# Shaping a nanobody against a Copia-like N-terminal domain

Our starting design is a 123-residue nanobody, set against a largely helical face of a retrotransposon Copia-like N-terminal domain-containing protein from flowering plants.

Target: MAMSGAKFEVVKFNGEGNFGLWQTRVKDLLAQQGILKALQSTKPASMEDEDWEELQQRATGTIRLCLADDIMYHVMDLTSPREIWSKLESQFMS

Starting nanobody: QVQLQESGGGLVQAGGSLRLSCTTSGLYSRFSIFSWFRQAPGEEREFVGAISQRTGRTDYADSVKGRFTISRDNAKNTFYLQMNSLKTEDTAVYYCAAELSERGNPLKFDTYWGQGTQVTVSS

Backbone model:
Amino acid sequence: MAMSGAKFEVVKFNGEGNFGLWQTRVKDLLAQQGILKALQSTKPASMEDEDWEELQQRATGTIRLCLADDIMYHVMDLTSPREIWSKLESQFMS
Amino acid sequence: QVQLQESGGGLVQAGGSLRLSCTTSGLYSRFSIFSWFRQAPGEEREFVGAISQRTGRTDYADSVKGRFTISRDNAKNTFYLQMNSLKTEDTAVYYCAAELSERGNPLKFDTYWGQGTQVTVSS
């Protein structure tokens, strides 16, 4: 189990229910992991490129773990957390 | 009008193999993702696997990983589901699907579905 300690369970988003609440829970999880900045559209000026790339990879992994398979496949080619986030918003937020 | 049509379903013994085909009647080169789903009686439709048209990357549900393979023949506007080591639990109606992004907006998409083909795995 990669997320031991103080841990929140996020129900995988399956295309039904409250997308906004799911988003809030995932943002809370990313914040708890110290990687919420990965959702910014551009790298913070003070961050090294290698650290930004690692942050991007970690956040992408976390977001994908919070998606049911029948949602995750829509973003299977996206490698940026911001891109994944935007596509889900465009499709599932009214 | 775009249509997807599955073929290749039928009865097969456990441990056997079957290949499903999905042929499109238009827009094949425009689809961004090809996918397979299945639905057993009394259950929700479940994801089986998908292949990206752009990258060829595949993804599979855990229940079929290592046994099922998705492939394409772009010359025939067809994609396939190769099912090996079939189990009785694989009995379902199988649906092909294809995703088309809106022109000029890759964040929006529509999904086109086939009619379904029955696969029955007997013990």
């Amino acid at each position: 189990m990669a997320m031991s300690g103080a841990k929140f369970e996020v129900v995988k988003f399956n295309g039904e229910g409250n997308f906004g609440l799911w988003q809030t829970r995932v943002k809370d999880l990313l914040a708890q992991q110290g990687i919420l900045k990965a959702l910014q559209s551009t790298k913070p000026a003070s961050m090294e490129d290698e650290d930004w790339e690692e942050l991007q990879q970690r956040a992408t992994g976390t977001i994908r773990l919070c998606l049911a398979d029948d949602i995750m496949y829509h973003v299977m080619d996206l490698t940026s957390p911001r891109e994944i986030w935007s596509k889900l918003e465009s499709q599932f937020m009214s | 009008q775009v249509q997807l049509q599955e073929s290749g379903g039928g009865l097969v013994q456990a441990g056997g193999s079957l290949r499903l085909s999905c042929t499109t009647s238009g827009l094949y080169s425009r689809f961004s993702i090809f996918s397979w789903f299945r639905q057993a009686p009394g259950e929700e439709r479940e994801f089986v696997g998908a292949i990206s048209q752009r990258t060829g990357r595949t993804d599979y549900a855990d229940s079929v990983k290592g046994r099922f393979t998705i492939s394409r023949d772009n010359a025939k506007n067809t994609f396939y589901l190769q099912m090996n080591s079939l189990k009785t639990e694989d009995t379902a109606v199988y649906y092909c699907a294809a995703e088309l992004s809106e022109r000029g907006n890759p964040l929006k998409f529509d999904t086109y579905w086939g009619q379904g083909t029955q696969v029955t795995v007997s013990s």

Numbering runs sequentially along each chain, without an antibody scheme. The nanobody's Ile33, Phe37, Phe47 and Ala50 gather around the target's Tyr73. CDR2 meets the target's loop at Met76 and Asp77, while CDR3 reaches its His74 and the helix bearing Lys87 and Gln91.

However plausible they look, all structures and binding effects here are computed, not measured. Each trial mutates the working design, the best nanobody so far, which changes only when a variant beats it.

## Trial 1

Take isoleucine 33 to tryptophan, alanine 50 to methionine, arginine 54 to tyrosine and lysine 108 to tyrosine. The originals contact, respectively, the target's Tyr73 and His74, Tyr73, Asp77, and Ser90 backbone. Better, worse or a tie?

Prediction: far worse, with no reliable pose. Crowding around Tyr73 or losing the Asp77 salt bridge could be responsible.

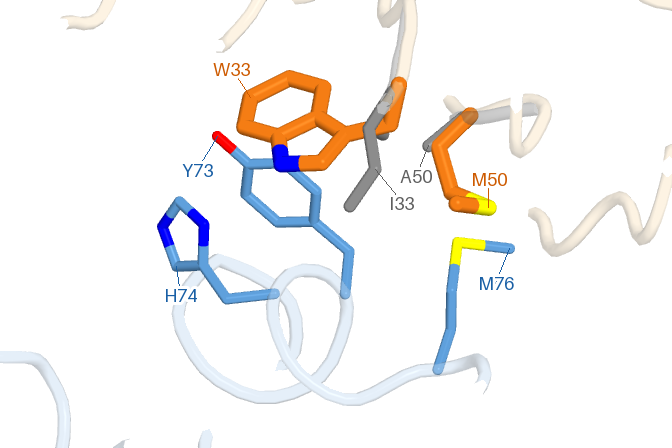
Tryptophan 33 and methionine 50 overlaid on the earlier pose near Tyr73, His74 and Met76, with old side chains gray, new ones orange and target residues blue. Each close-up shows one of several predicted models, with close polar atoms joined by dashes; the text follows the consensus of the predictions, so the two can differ.

## Trial 2

CDR2's Arg57 rests on the target's Met76 and hydrogen-bonds to its backbone, but lies near the target's similarly charged Arg64. What happens to binding with arginine 57 to histidine?

Prediction: it decreases, and placement becomes uncertain. Arginine's reach to Met76 may outweigh the repulsion.

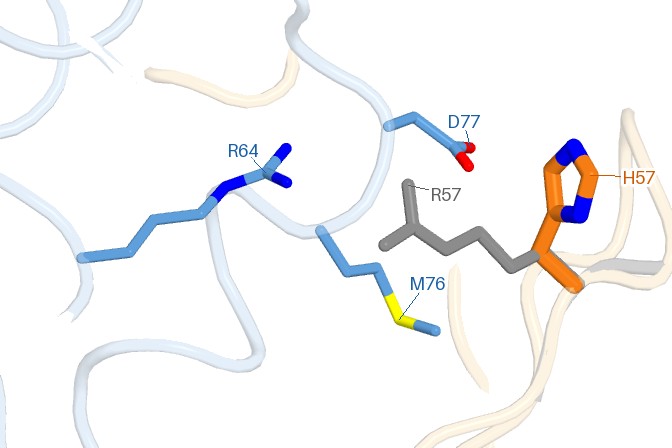
Arginine 57 to histidine, overlaid on the earlier pose near Arg64, Met76 and Asp77.

## Trial 3

CDR2's Arg54 forms a salt bridge with the target's Asp77. Will arginine 54 to histidine engage the target more strongly?

Prediction: no, far less strongly, and without a settled pose. Shorter and mostly neutral, histidine probably cannot sustain that pairing.

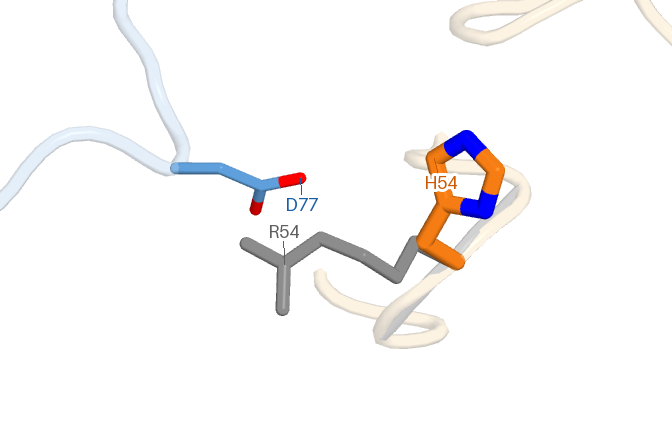
Arginine 54 to histidine, overlaid on the earlier pose near Asp77.

## Trial 4

Imagine aspartate 59 to asparagine with threonine 111 to isoleucine. Asp59 grazes the target's Met72 and Met76, and Thr111 its His74. How does affinity compare?

Prediction: lower, with an uncertain pose. Such faint contacts do not explain the loss.

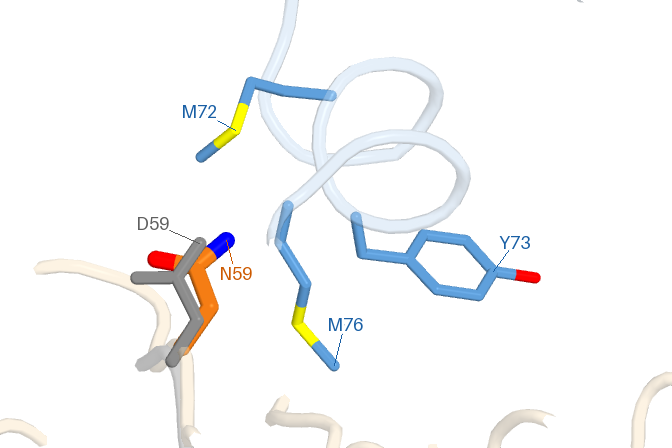
Aspartate 59 to asparagine beside Met72, Tyr73 and Met76.

## Trial 5

Consider isoleucine 51 to histidine in CDR2 and glutamate 102 to serine in CDR3. Neither original steadily contacts the target. Better, worse or level?

Prediction: better, so both join the working design. His51 brushes the target's Met76, while Ser102 makes no steady contact. The nanobody's Ile33 and Asp59 now lean on Met76, though its Phe47 leaves the target's Asp70. The benefit may come indirectly, through loop positioning.

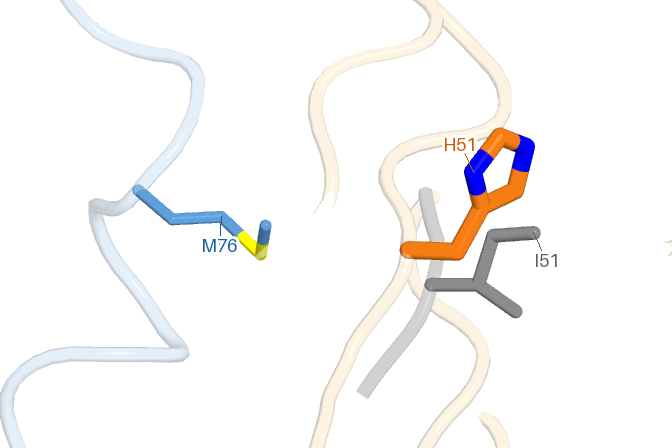
Isoleucine 51 to histidine beside Met76.

## Trial 6

CDR3's Glu99 hydrogen-bonds to the target's His74 and forms a salt bridge with its Lys87. What does glutamate 99 to serine do to binding?

Prediction: it falls sharply, leaving no dependable pose. Serine likely lacks the reach and charge for these partners.

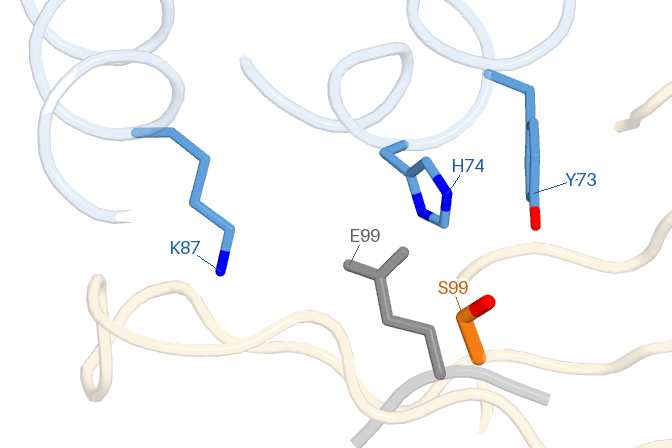
Glutamate 99 to serine beside Tyr73, His74 and Lys87.

## Trial 7

CDR3's Phe109 lies against the target's His74, Lys87 and Gln91, with a backbone hydrogen bond to Gln91. Does phenylalanine 109 to glycine strengthen binding?

Prediction: no, it weakens greatly, and the pose is unresolved. Removing the ring probably empties a space that needs filling.

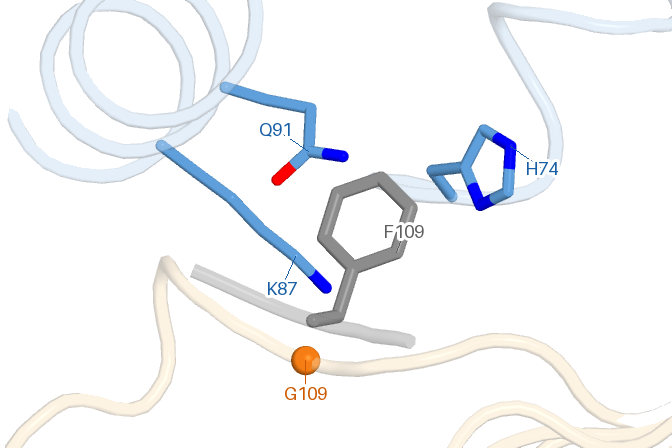
Phenylalanine 109 to glycine, overlaid on the earlier pose near His74, Lys87 and Gln91.

## Trial 8

Picture serine 35 to leucine, serine 52 to tyrosine, arginine 57 to histidine and lysine 108 to asparagine. On the target, Ser35 touches Tyr73, Ser52 hydrogen-bonds to Asp77, Arg57 covers Met76, and Lys108 skims Ser90 and Gln91. Where does affinity land?

Prediction: much lower, with no trustworthy placement. His57 is already unfavorable alone, and enlarging both serines may add crowding.

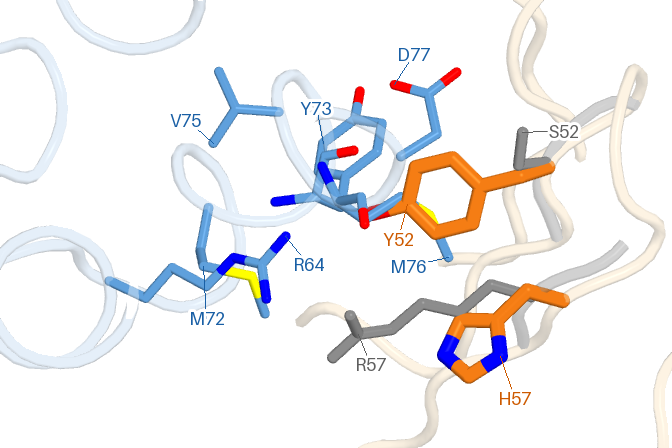
Tyrosine 52 and histidine 57 overlaid on the earlier pose near Arg64, Met76 and Asp77.

## Trial 9

Now take serine 35 to aspartate and leucine 107 to isoleucine. Ser35 meets the target's Tyr73, and Leu107 its Ser86 and Lys87. Win, lose or draw?

Prediction: a loss, with the pose in doubt. Burying a charge beside Tyr73 could be costly, as could branching near CDR3's backbone.

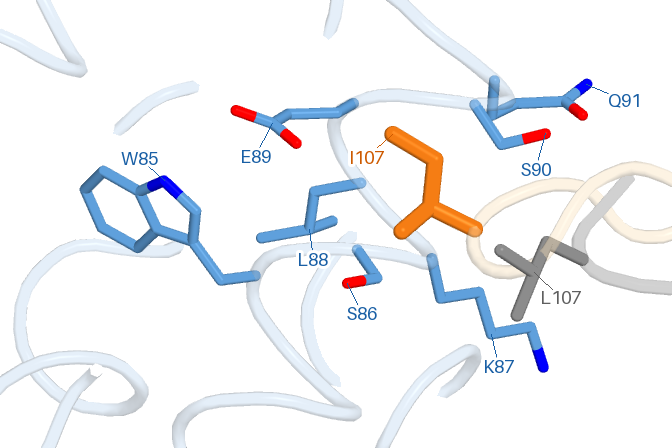
Leucine 107 to isoleucine, overlaid on the earlier pose near Ser86, Lys87 and Ser90.

## Trial 10

Leu107 still rests on the target's Ser86 and Lys87. How does binding respond to leucine 107 to glycine?

Prediction: it increases, and we keep the mutation. Gly107 hydrogen-bonds through its backbone to Lys87, perhaps because the loop can approach more closely. At the target's Asp77, the nanobody gains contacts from Ser32 and Ile33 but loses Ser52's hydrogen bond and Arg54's salt bridge, so that bridge appears dispensable in this setting.

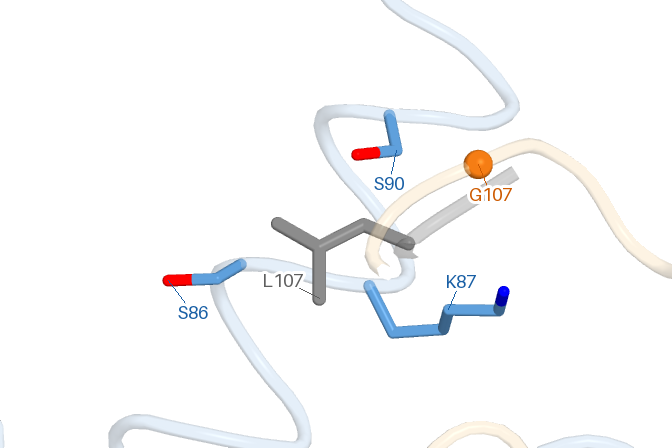
Leucine 107 to glycine beside Ser86, Lys87 and Ser90.

## Trial 11

Ser35 touches the target's Tyr73, and Glu99 hydrogen-bonds to its His74. Will serine 35 to threonine with glutamate 99 to isoleucine tighten the grip?

Prediction: no, it loosens greatly, with no clear pose. Isoleucine's side chain cannot hydrogen-bond to His74, a likely cost, though threonine may contribute.

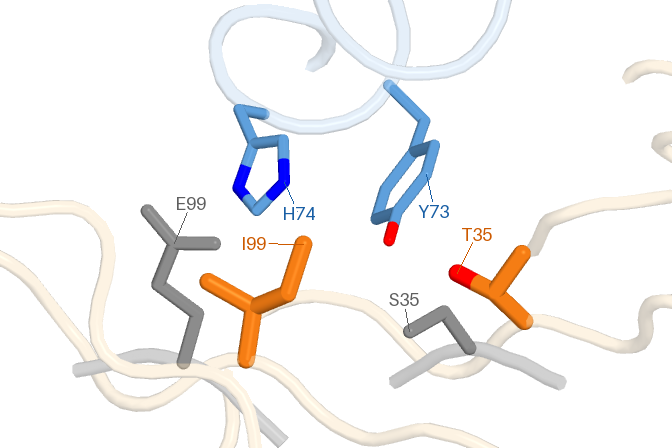
Isoleucine 99 and threonine 35 beside Tyr73 and His74.

## Trial 12

Phe109 now contacts the target's His74, Lys87, Gln91 and Phe92. Imagine only phenylalanine 109 to tryptophan. How does affinity compare?

Prediction: higher, and the mutation stays. Trp109 retains those contacts, reaches the target's Leu88 and hydrogen-bonds to His74. Its larger ring, carrying an NH donor, seems to fill this partly polar site better. The nanobody's Glu99, Ser101 and Ser102 also gain hydrogen bonds to the target's Tyr73, Asp77 and His74 backbone, respectively.

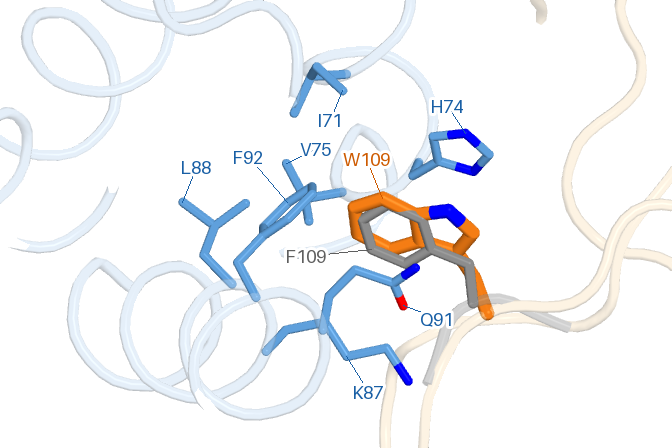
Phenylalanine 109 to tryptophan among His74, Lys87, Leu88, Gln91 and Phe92.

## Trial 13

Take lysine 108 to phenylalanine and threonine 111 to arginine. Lys108 lies along the target's Gln91, while Thr111 grazes its Tyr73 and His74. Better, worse or a tie?

Prediction: far worse, with no convincing pose. Either bulky replacement might displace the neighboring Trp109.

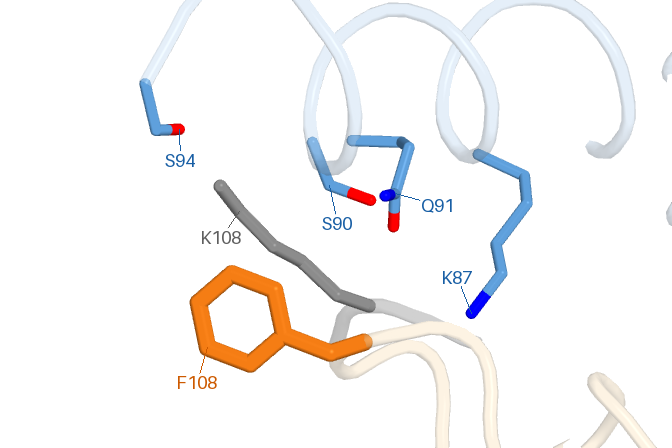
Lysine 108 to phenylalanine beside Lys87, Ser90 and Gln91.

## Trial 14

CDR2's Gln53 has no steady target contact. What happens to binding with glutamine 53 to arginine?

Prediction: it stays about level, so Gln53 remains. Arginine finds no lasting partner either, which probably explains the tie.

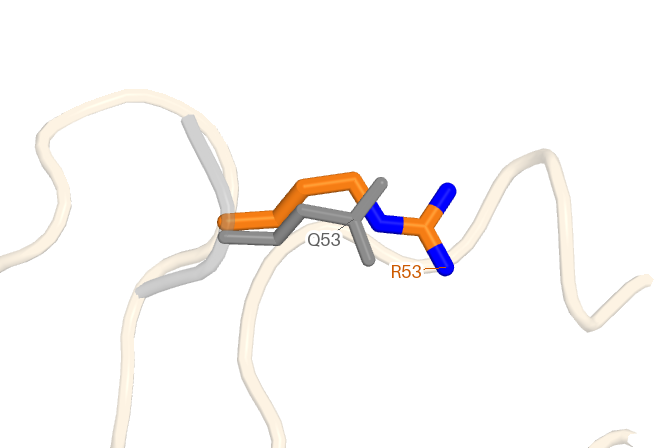
Glutamine 53 to arginine, with no target residue close enough to draw.

## Trial 15

CDR1's Arg30 also makes no lasting target contact. Will arginine 30 to glutamate engage the target more strongly?

Prediction: no, about as strongly, and the working design stands. Glu30 stays clear of the target, so charge here seems to matter little.

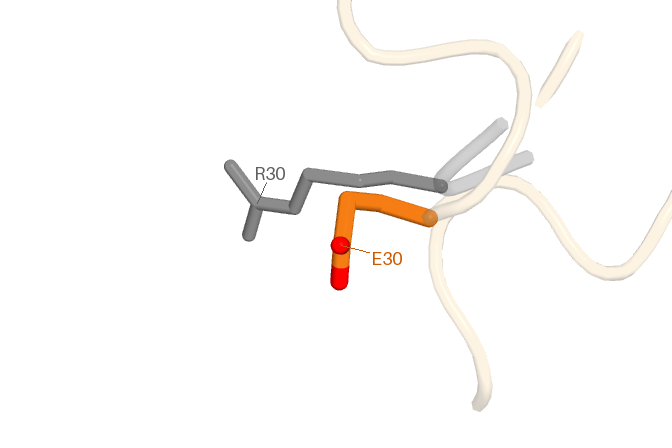
Arginine 30 to glutamate, with no target residue in drawing range.

## Trial 16

Imagine serine 52 to threonine, threonine 58 to serine, glutamate 99 to arginine and arginine 103 to serine. On the target, Ser52 meets Met76 and Asp77, Thr58 brushes Met76, Glu99 hydrogen-bonds to Tyr73 and His74, and Arg103 skims Asp77, Leu78 and Glu83. How does affinity fare?

Prediction: it is much lower, without a stable placement. Reversing Glu99's charge near the target's Lys87 is a plausible cause, though not isolated.

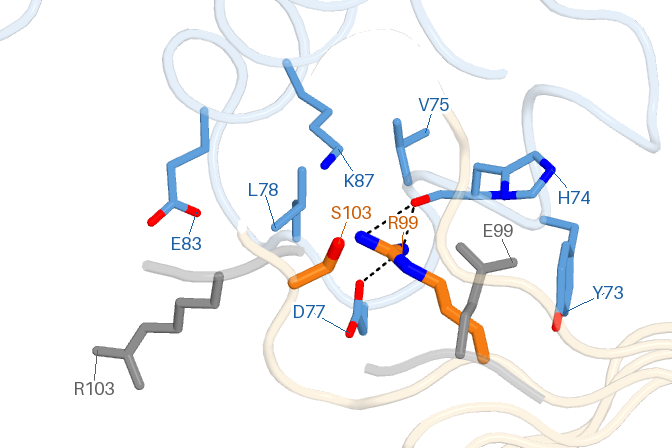
Arginine 99 and serine 103 near Tyr73, His74, Glu83 and Lys87.

## Trial 17

Consider arginine 57 to aspartate with serine 102 to lysine. Arg57 contacts the target's Arg64 and Met76. Ser102 hydrogen-bonds with the target's His74 and Asp77 and nestles against its Leu78 and Lys87. Better, worse or level?

Prediction: far worse, with the pose undetermined. Aspartate could complement Arg64 but may fall short of Met76, while lysine may crowd and repel Lys87.

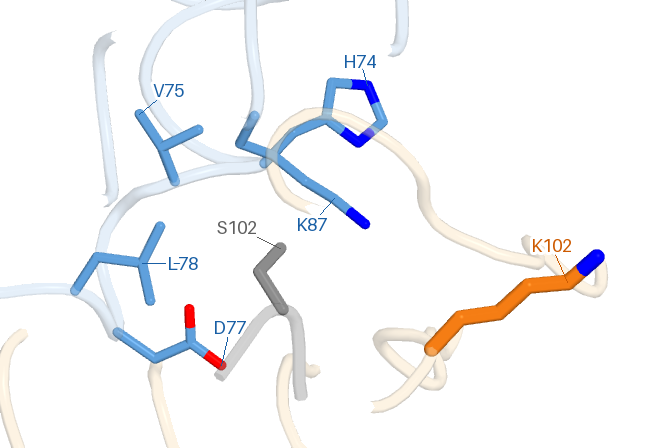
Serine 102 to lysine, overlaid on the earlier pose near His74, Leu78 and Lys87.

## Trial 18

Suppose we introduce arginine 30 to glutamate, threonine 55 to valine, leucine 100 to arginine and aspartate 110 to isoleucine. Only Thr55 steadily touches the target, at Asp77. What happens to binding?

Prediction: it increases, and all four are kept. Val55 still meets Asp77, and the others remain without steady contacts. The nanobody's Phe37 gains the target's Asp70 and its Lys108 hydrogen-bonds to the target's Gln91 backbone, while its Ile33 leaves His74 and Met76. Subtle repositioning may be responsible, but no single mutation earns the credit.

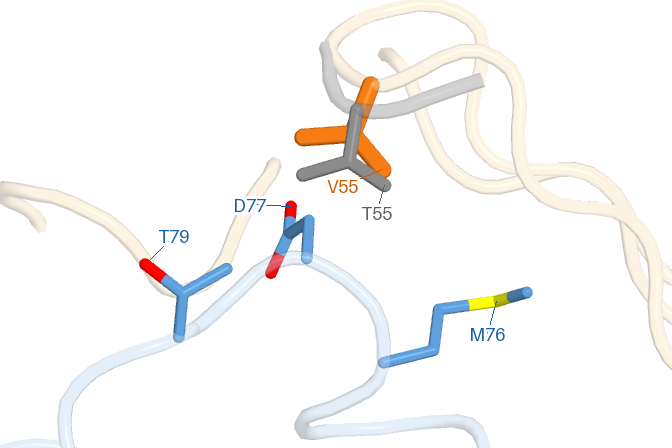
Threonine 55 to valine beside Met76, Asp77 and Thr79.

## Trial 19

Ile33 rests on the target's Tyr73 and Asp77. Ser102 hydrogen-bonds to the target's His74 backbone and touches its Leu78 and Lys87. Will isoleucine 33 to leucine with serine 102 to asparagine strengthen binding?

Prediction: no, it weakens greatly. Leu33 shifts to the target's His74 and Met76, Asn102 loses steady contact, and the nanobody's Ser101 releases Asp77. Ser52's hydrogen bond to Asp77 and Glu99's salt bridge to Lys87 return, apparently without compensating.

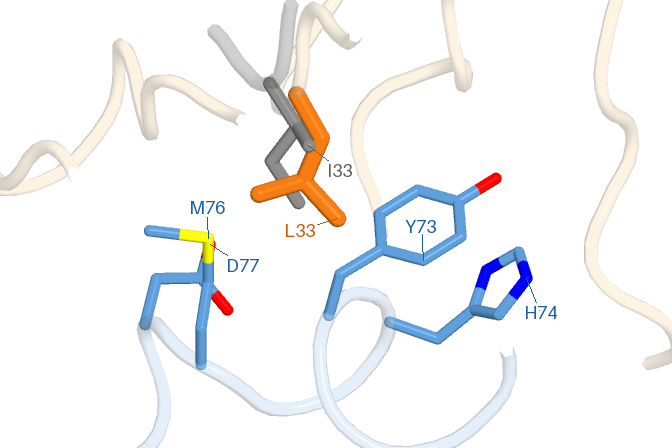
Isoleucine 33 to leucine beside Tyr73, His74, Met76 and Asp77.

## What this target wants

The best design comes from trial 18, with a confidently modelled interface and far better predicted binding than the start. It carries Glu30, His51, Val55, Arg100, Ser102, Gly107, Trp109 and Ile110.

Final nanobody: QVQLQESGGGLVQAGGSLRLSCTTSGLYSEFSIFSWFRQAPGEEREFVGAHSQRVGRTDYADSVKGRFTISRDNAKNTFYLQMNSLKTEDTAVYYCAAERSSRGNPGKWITYWGQGTQVTVSS

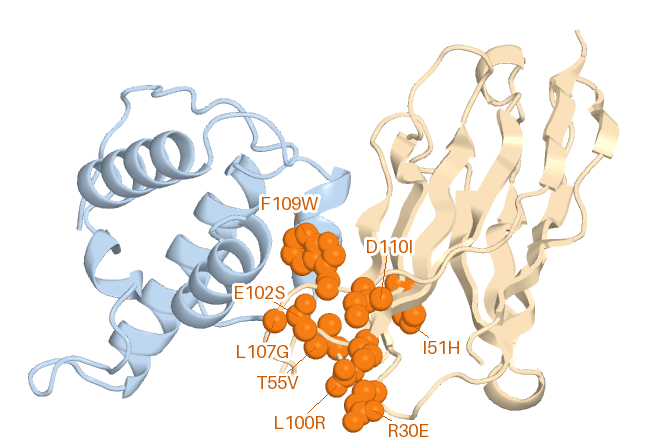
The final complex, with the target pale blue, the nanobody pale orange and side chains that differ from the start as orange spheres.

The predictions most clearly favor three CDR3 features: glutamate at 99 to hydrogen-bond with the target's His74, glycine at 107 for a backbone bond to its Lys87, and tryptophan at 109 among its His74, Leu88, Gln91 and Phe92. In CDR2 they favor arginine at 54, which pairs with the target's Asp77 again in the final design, and arginine at 57 over its Met76.

Evidence from combined mutations is less direct. It favors a small serine at 102, lysine at 108 along the target's Gln91, and Ile33, Ser35 and Ala50 around the target's Tyr73, beside the untested framework rings of Phe37 and Phe47. Positions 30 and 53 appear tolerant. The predictions discourage crowding the target's Tyr73, shortening the nanobody's Arg54 or Arg57, replacing its Glu99, or removing the ring at 109.